# Substitutions in a minibinder for cytochrome c-551

The starting design was a helical minibinder of 77 residues, set against cytochrome c-551, a bacterial electron carrier from Pseudomonadota. All structures and binding outcomes described here were computed, not measured.

Target sequence: MNKAMAVLLAAGLLAQAPAFASSAEDLFKAKACVACHTLDKKLVGPAFHDVAKKYGDQSDGVAHVMHSIRKGSQGVWGAMPMPPNAVSEDEAKTLAEWIVTLK

Starting binder sequence: SEALRRELLAILKVFLKDLGKLMRAHPDSPEIQAFLQDIQKDFGAFFAREGGVDREEFTRLHSRHRKRLAELKRKNQ

Folding the sequences together gives this model.
Amino acid sequence: MNKAMAVLLAAGLLAQAPAFASSAEDLFKAKACVACHTLDKKLVGPAFHDVAKKYGDQSDGVAHVMHSIRKGSQGVWGAMPMPPNAVSEDEAKTLAEWIVTLK
Amino acid sequence: SEALRRELLAILKVFLKDLGKLMRAHPDSPEIQAFLQDIQKDFGAFFAREGGVDREEFTRLHSRHRKRLAELKRKNQ
């Protein structure tokens, strides 16, 4: 008498949330990351491809990129600092998870 | 102080955004690339220095490079 529950569980697999990918790209523009970064070529700051190559295979790579986004960094990509960005922890996580995939 | 450091980094961020726009418009300009290297050297040294940041020194440095950026923009119109 539980066949109806199995059908409801199968329908849930079709609900993918494309908003997460759109959310990261929207944050990239809205937080002005695009002014200093590109995906494939160095600009003022490193290309996100290079960031992903450095951190994408590290177990703490997302946490490291989140920290750099929120608190800034200096010395990792040269002497000039990346200034801190006004983002929430959740926004920084969304950006960092996207960036580390961009190998 | 930490508050002053954050304030000066915020000013630097605005300047770097303007530089980034110029670099996007002229990706192959050796002169603009050399300017970026000067910016990286000068502001890298300024913010890496022990003993904190000096507002007056930052203002002189920032003003000098703002003039250079404006000249580069005029040359590349």

Two binder helices faced a site made mostly of loops. On helix 1, L9 and K13 lay against the target's prolines P81, P83 and P84, and K13 also hydrogen bonded to target N85. Further along, binder L16 touched target V44 and M80, binder K17 lay over target A32 and A35, and binder M23 met target L43. The binder's R24 rested on target V34 and L43 and hydrogen bonded to the target backbone at V34 and H37.

On helix 2, Q40 leaned on target M80, F47 covered target P81, and the backbone of G44 hydrogen bonded to target Q74. Each mutant was made from the best design so far and compared with it.

Mutant 1. Changing K to Y at position 21 was expected to help greatly. The lysine, on helix 1, had made no lasting contact with the target, whereas the tyrosine settled against target A35. An aromatic ring can cover an alanine's methyl group with less loss of freedom than a flexible lysine, which may explain the gain. Y21 was carried forward.

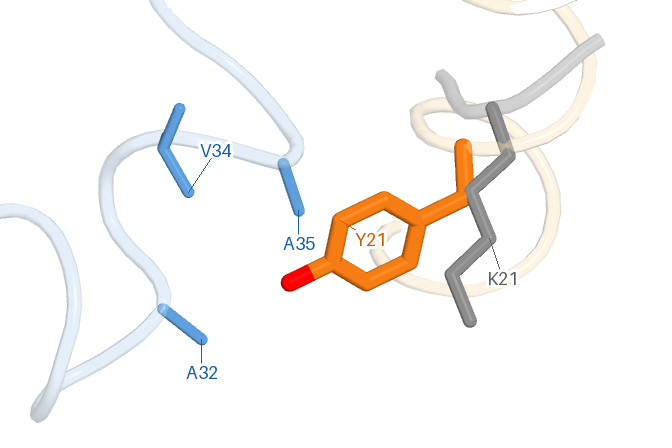
K to Y at position 21, with the old side chain in gray, the new one in orange, and target A32, V34 and A35 in blue. These views use one predicted model apiece and draw its polar contacts as dashes; the text follows the consensus of the predictions, so the two can differ.

Mutant 2. Q to E at position 40, on helix 2, was expected to help. The glutamate kept the glutamine's contact with target M80 and added a salt bridge to target K42, while binder I39 also came against M80. The two side chains are nearly the same shape, so the benefit probably came from the carboxylate's polar interactions. E40 joined Y21 in the best design so far.

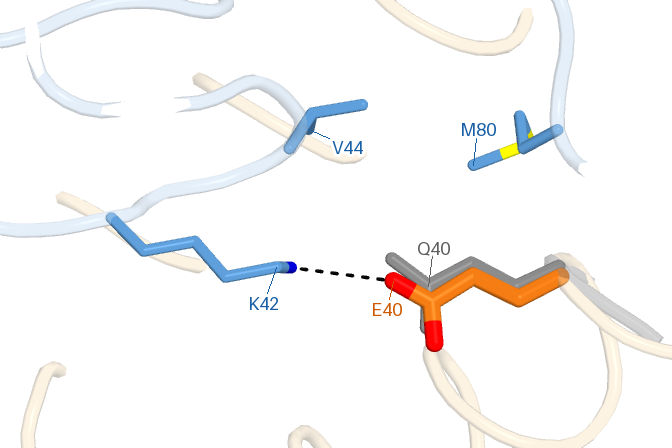
Q to E at position 40, with target K42, V44 and M80.

Mutant 3. With L to H at position 9, predicted binding was about the same. The leucine had touched target P81 and P84, and the histidine touched P83 and P84. Binder E40 gained hydrogen bonds to the target backbone at A79 and M80. Meanwhile, binder R5 and K13 lost hydrogen bonds to target Q74 and P84 respectively, and binder L12 left target P81. Gains and losses may have cancelled, and L9 stayed.

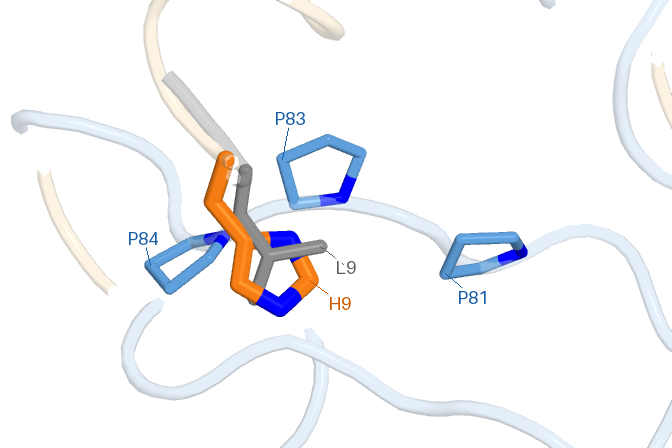
L to H at position 9, beside target P81, P83 and P84.

Mutant 4. Together, K to W at position 17 and G to D at position 44 were expected to hurt badly. Binder K17 had rested on target A35, and the G44 backbone had bonded to target Q74. The mutant could not be placed reliably on the target, leaving no new contacts to read. Both substitutions added bulk at the interface, but their effects could not be separated, and neither was kept.

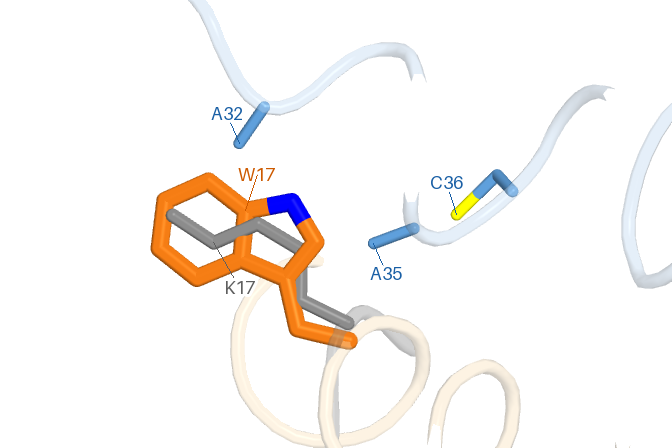
K to W at position 17, near target A32, A35 and C36.

Mutant 5. E to L at position 40 came with F to L at position 47, and the pair was expected to hurt severely. No trustworthy binding arrangement emerged. Leucine could not have reproduced the glutamate's salt bridge to target K42, and it offered less surface than phenylalanine for covering target P81. Either change might have mattered, and both were dropped.

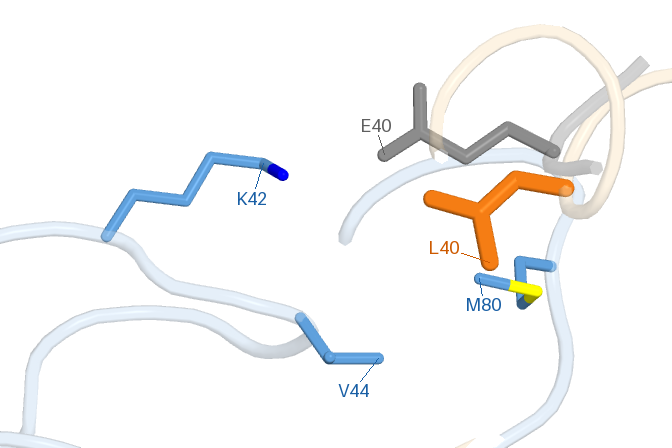
E to L at position 40, laid onto the earlier design's pose, with target K42, V44 and M80.

Mutant 6. Combining L to W at position 12 with L to A at position 36 was expected to hurt a great deal. Binder L12 had touched target P81, and the tryptophan spread across M80, P81 and P83. Position 36 went from grazing target K42 and L43 to grazing M80. Binder L19 and E40 gained contacts, but E40 lost its salt bridge and binder L9 left target P81. The large ring or the shortened side chain may have shifted how the helices sat, and the pair was set aside.

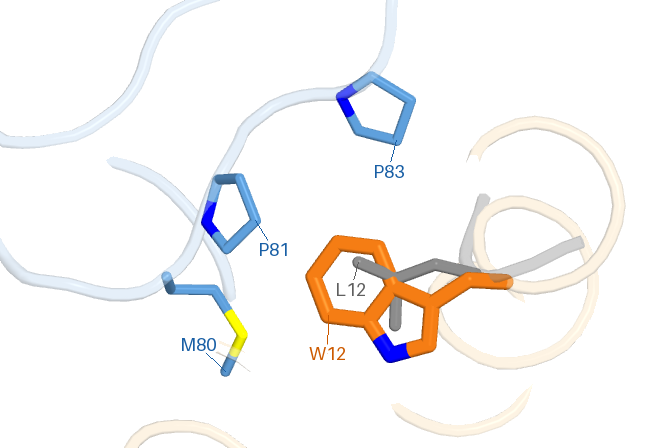
L to W at position 12, with target M80, P81 and P83.

Mutant 7. The single substitution F to I at position 47 was expected to hurt sharply. Isoleucine still reached target P81, but binder L12 lost that proline and binder R5 lost its hydrogen bond to target Q74. The same losses had been tolerated in mutant 3, so side-chain shape seemed the likelier cause. A flat aromatic face fits against a proline ring in a way that a short, branched side chain cannot. F47 remained.

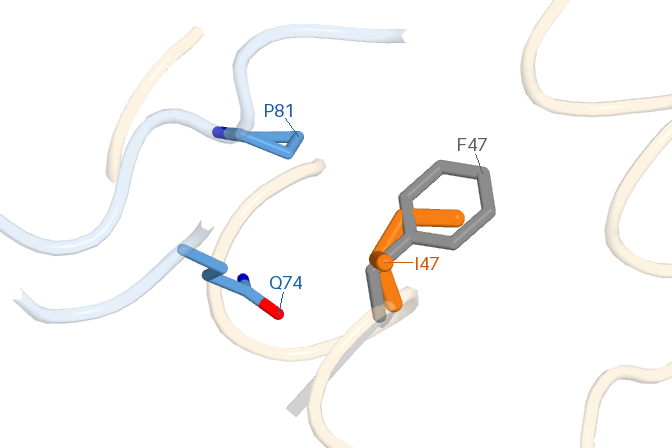
F to I at position 47, beside target Q74 and P81.

Mutant 8. F to M at position 47 was expected to hurt, though less than isoleucine had. Methionine also kept the contact with target P81, and binder L12 again lost it. Its longer, flexible chain perhaps imitated the ring's reach without supplying its flat face. Phenylalanine was retained.

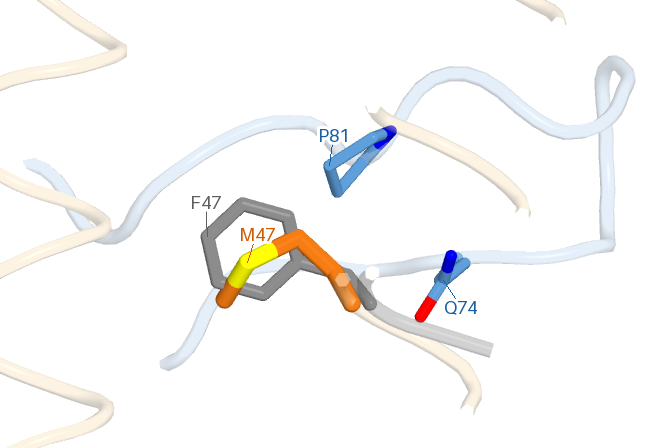
F to M at position 47, beside target Q74 and P81.

Mutant 9. Pairing L to V at position 12 with G to L at position 44 was expected to hurt heavily. The original residues had met target P81 and Q74 respectively, but the mutant's placement was too uncertain to assign contacts. Valine may have fallen short of the proline, or leucine may have crowded the target loop where glycine had let the helix approach. Neither was carried forward.

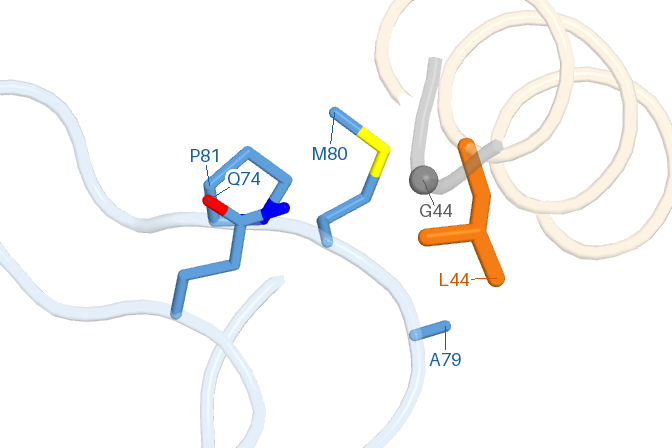
G to L at position 44, with target Q74, A79, M80 and P81.

Mutant 10. On its own, E to Y at position 40 was expected to hurt greatly. The glutamate had linked target K42 and M80, and with tyrosine there was no dependable model of the complex. A bulky, uncharged ring was plausibly a poor match for a spot that had accepted the slimmer glutamine and glutamate. E40 stayed.

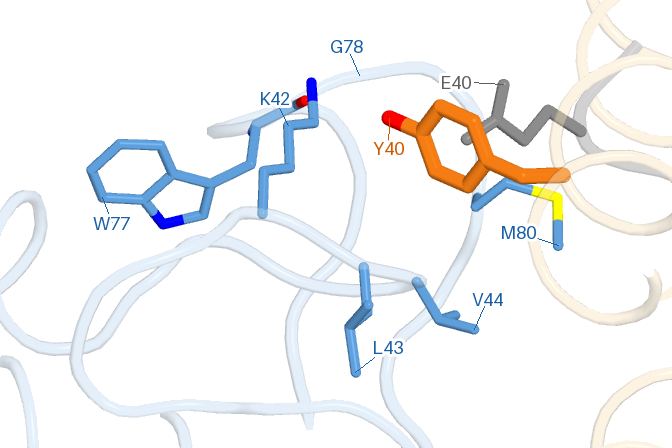
E to Y at position 40, among target K42, L43, V44, W77, G78 and M80.

Mutant 11. F to I at position 43 was expected to make little difference. The phenylalanine, on helix 2, had only brushed target P81. Isoleucine made fuller contact with it, while binder R5 lost its bond to target Q74. Unlike position 47 one turn away, this position did not seem to need a ring. With no clear gain, F43 was left in place.

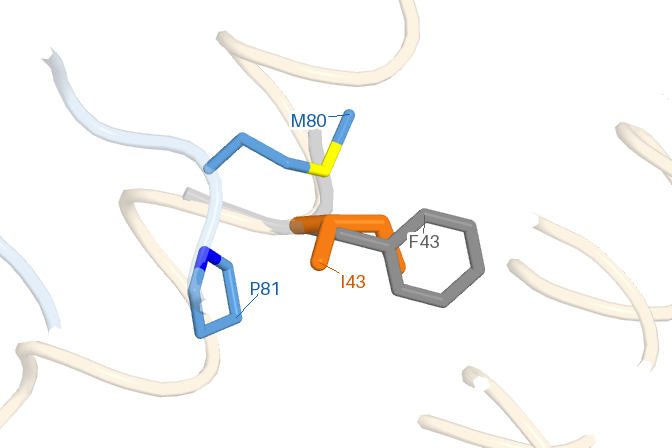
F to I at position 43, near target M80 and P81.

Mutant 12. Changing K to I at position 13 was expected to hurt substantially. The lysine had laid its carbon chain on target P83 while hydrogen bonding to target N85 and the P84 backbone. Isoleucine kept only the P83 contact, and binder L12 slid from target P81 to P83. Since mutant 3 had given up the P84 bond without apparent cost, the N85 bond was probably the more important loss. K13 was kept.

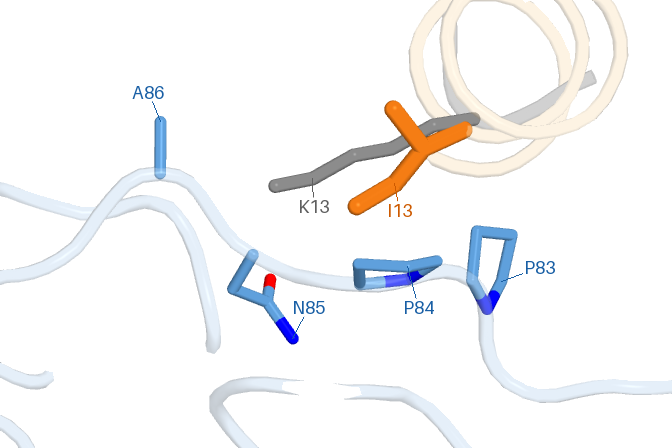
K to I at position 13, with target P83, P84, N85 and A86.

Mutant 13. K to G at position 13 and M to F at position 23 were jointly expected to hurt badly. Glycine scarcely reached target P83 and made neither of the lysine's hydrogen bonds, while phenylalanine took over the methionine's contact with target L43. Among other shifts, binder R24 lost its bond to target H37 and binder E40 lost its salt bridge. Given mutant 12, removing the lysine could have been enough, though a cost from F23 could not be excluded. Both were discarded.

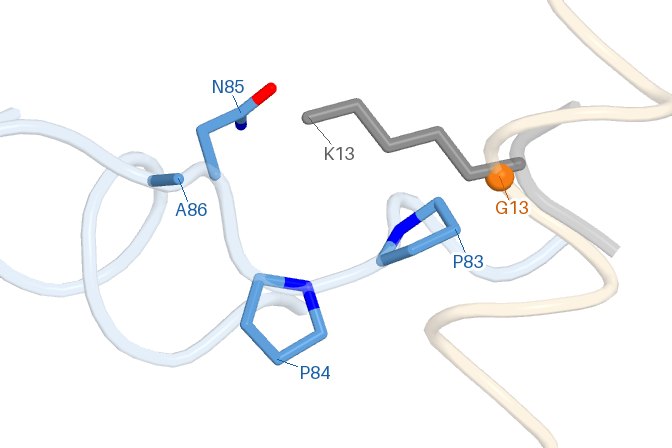
K to G at position 13, with target P83, P84, N85 and A86.

Mutant 14. G to Q at position 44 was expected to hurt by a wide margin. The glutamine touched target A79 and hydrogen bonded to the backbone of target G78, but the glycine's backbone bond to target Q74 was gone. Binder L12 and L16 also lost target P81 and P83 respectively. A side chain here seemed to disturb the close fit against the loop, which would also fit mutants 4 and 9. G44 remained.

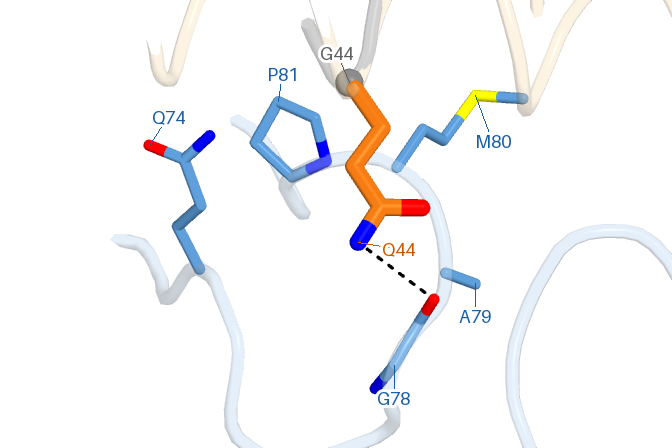
G to Q at position 44, among target Q74, G78, A79, M80 and P81.

Mutant 15. K to I at position 17, made alongside I to S at position 39, was expected to help. In the best design so far the lysine had touched only target A35, whereas isoleucine covered both A32 and A35. The serine largely withdrew from target M80. Binder L36 reached target V44, and binder E40 traded its salt bridge for contact with target A79, including a backbone hydrogen bond. Binder R5 and K13 lost their bonds to target Q74 and P84. Nonpolar cover for the two alanines was a plausible benefit, but neither substitution was tested alone. Both were carried forward.

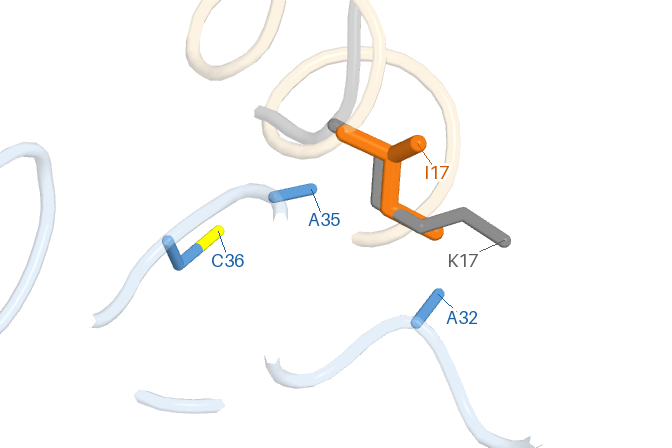
K to I at position 17, near target A32, A35 and C36.

Mutant 16. The combination of R to V at position 24 and G to N at position 44 was expected to hurt severely. The binder had no reliable placement. A valine side chain could not have replaced the arginine's hydrogen bonds to the target backbone at V34 and H37, and asparagine added bulk where glycine had approached target Q74. Either could have been responsible, and neither was kept.

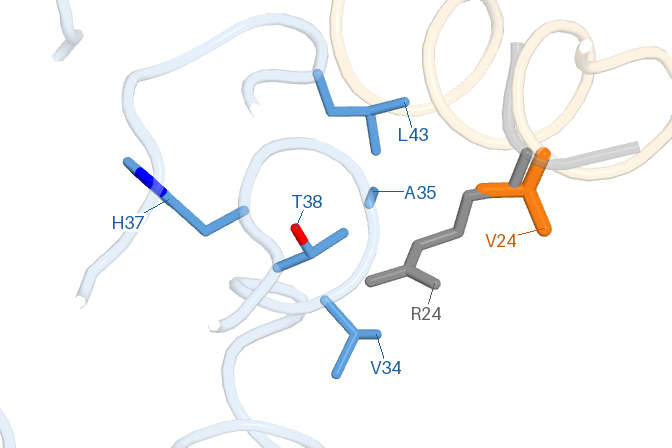
R to V at position 24, with target V34, A35, H37, T38 and L43.

Mutant 17. Y to F at position 21 was expected to be roughly neutral. Both rings sat on target A35, suggesting that the gain in mutant 1 had come from the ring and owed little to the hydroxyl group. Y21 stayed.

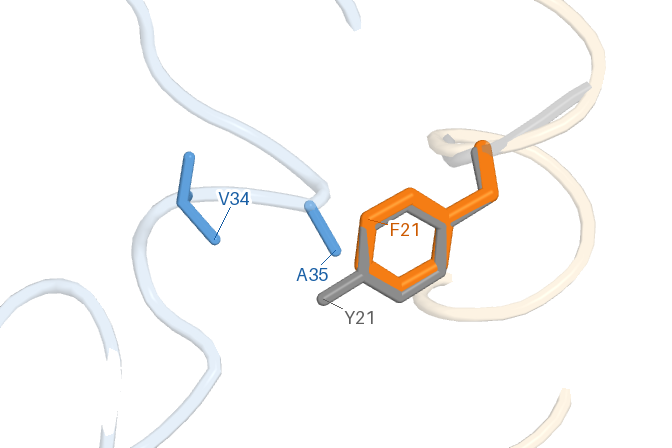
Y to F at position 21, beside target V34 and A35.

Mutant 18. L to Y at position 16 was expected to hurt a great deal. Tyrosine kept the leucine's contacts with target M80 and P83, and added target V44 and a hydrogen bond to the P81 backbone. However, binder I17 lost target A32, and binder E40 lost its hold on target A79. The larger side chain may have propped the middle of the interface apart, so L16 was retained.

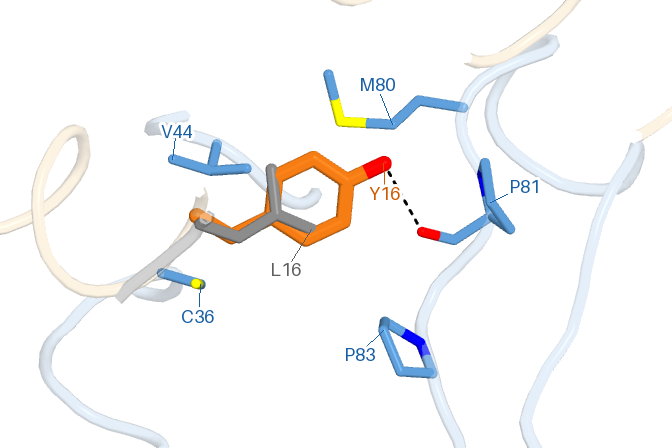
L to Y at position 16, among target C36, V44, M80, P81 and P83.

The best design overall was mutant 15, with far better predicted binding than the start. It carried K to I at position 17, K to Y at position 21, I to S at position 39 and Q to E at position 40.

Final binder sequence: SEALRRELLAILKVFLIDLGYLMRAHPDSPEIQAFLQDSEKDFGAFFAREGGVDREEFTRLHSRHRKRLAELKRKNQ

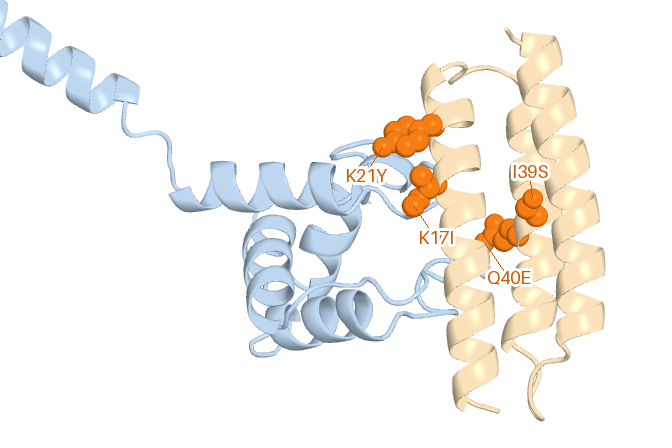
The final complex, with the target in pale blue, the binder in pale orange, and side chains that differ from the start as orange spheres.

Against this target, the predictions favored closely fitted nonpolar cover for the loop from M80 to P84, supplied by binder L9, L12, L16 and F47. Position 47 did best with an aromatic ring and position 16 with leucine, while 9 and 43 each tolerated a change. Over the target's A32 and A35, the favored design had isoleucine at 17 and a ring, either Y or F, at 21. Binder M23 and L36 covered target L43 and V44.

Among the polar contacts, the predictions favored lysine at 13 to reach target N85, and glutamate at 40, which ended up bonded to the target backbone at A79 and M80. The best design also kept arginine at 24 against the backbone of target V34 and H37, although that residue was never changed alone. The changes to avoid were removing the lysine at 13 or the ring at 47, putting a bulky tyrosine at 16 or 40, and adding a side chain at 44, where every mutant without glycine was expected to bind far worse.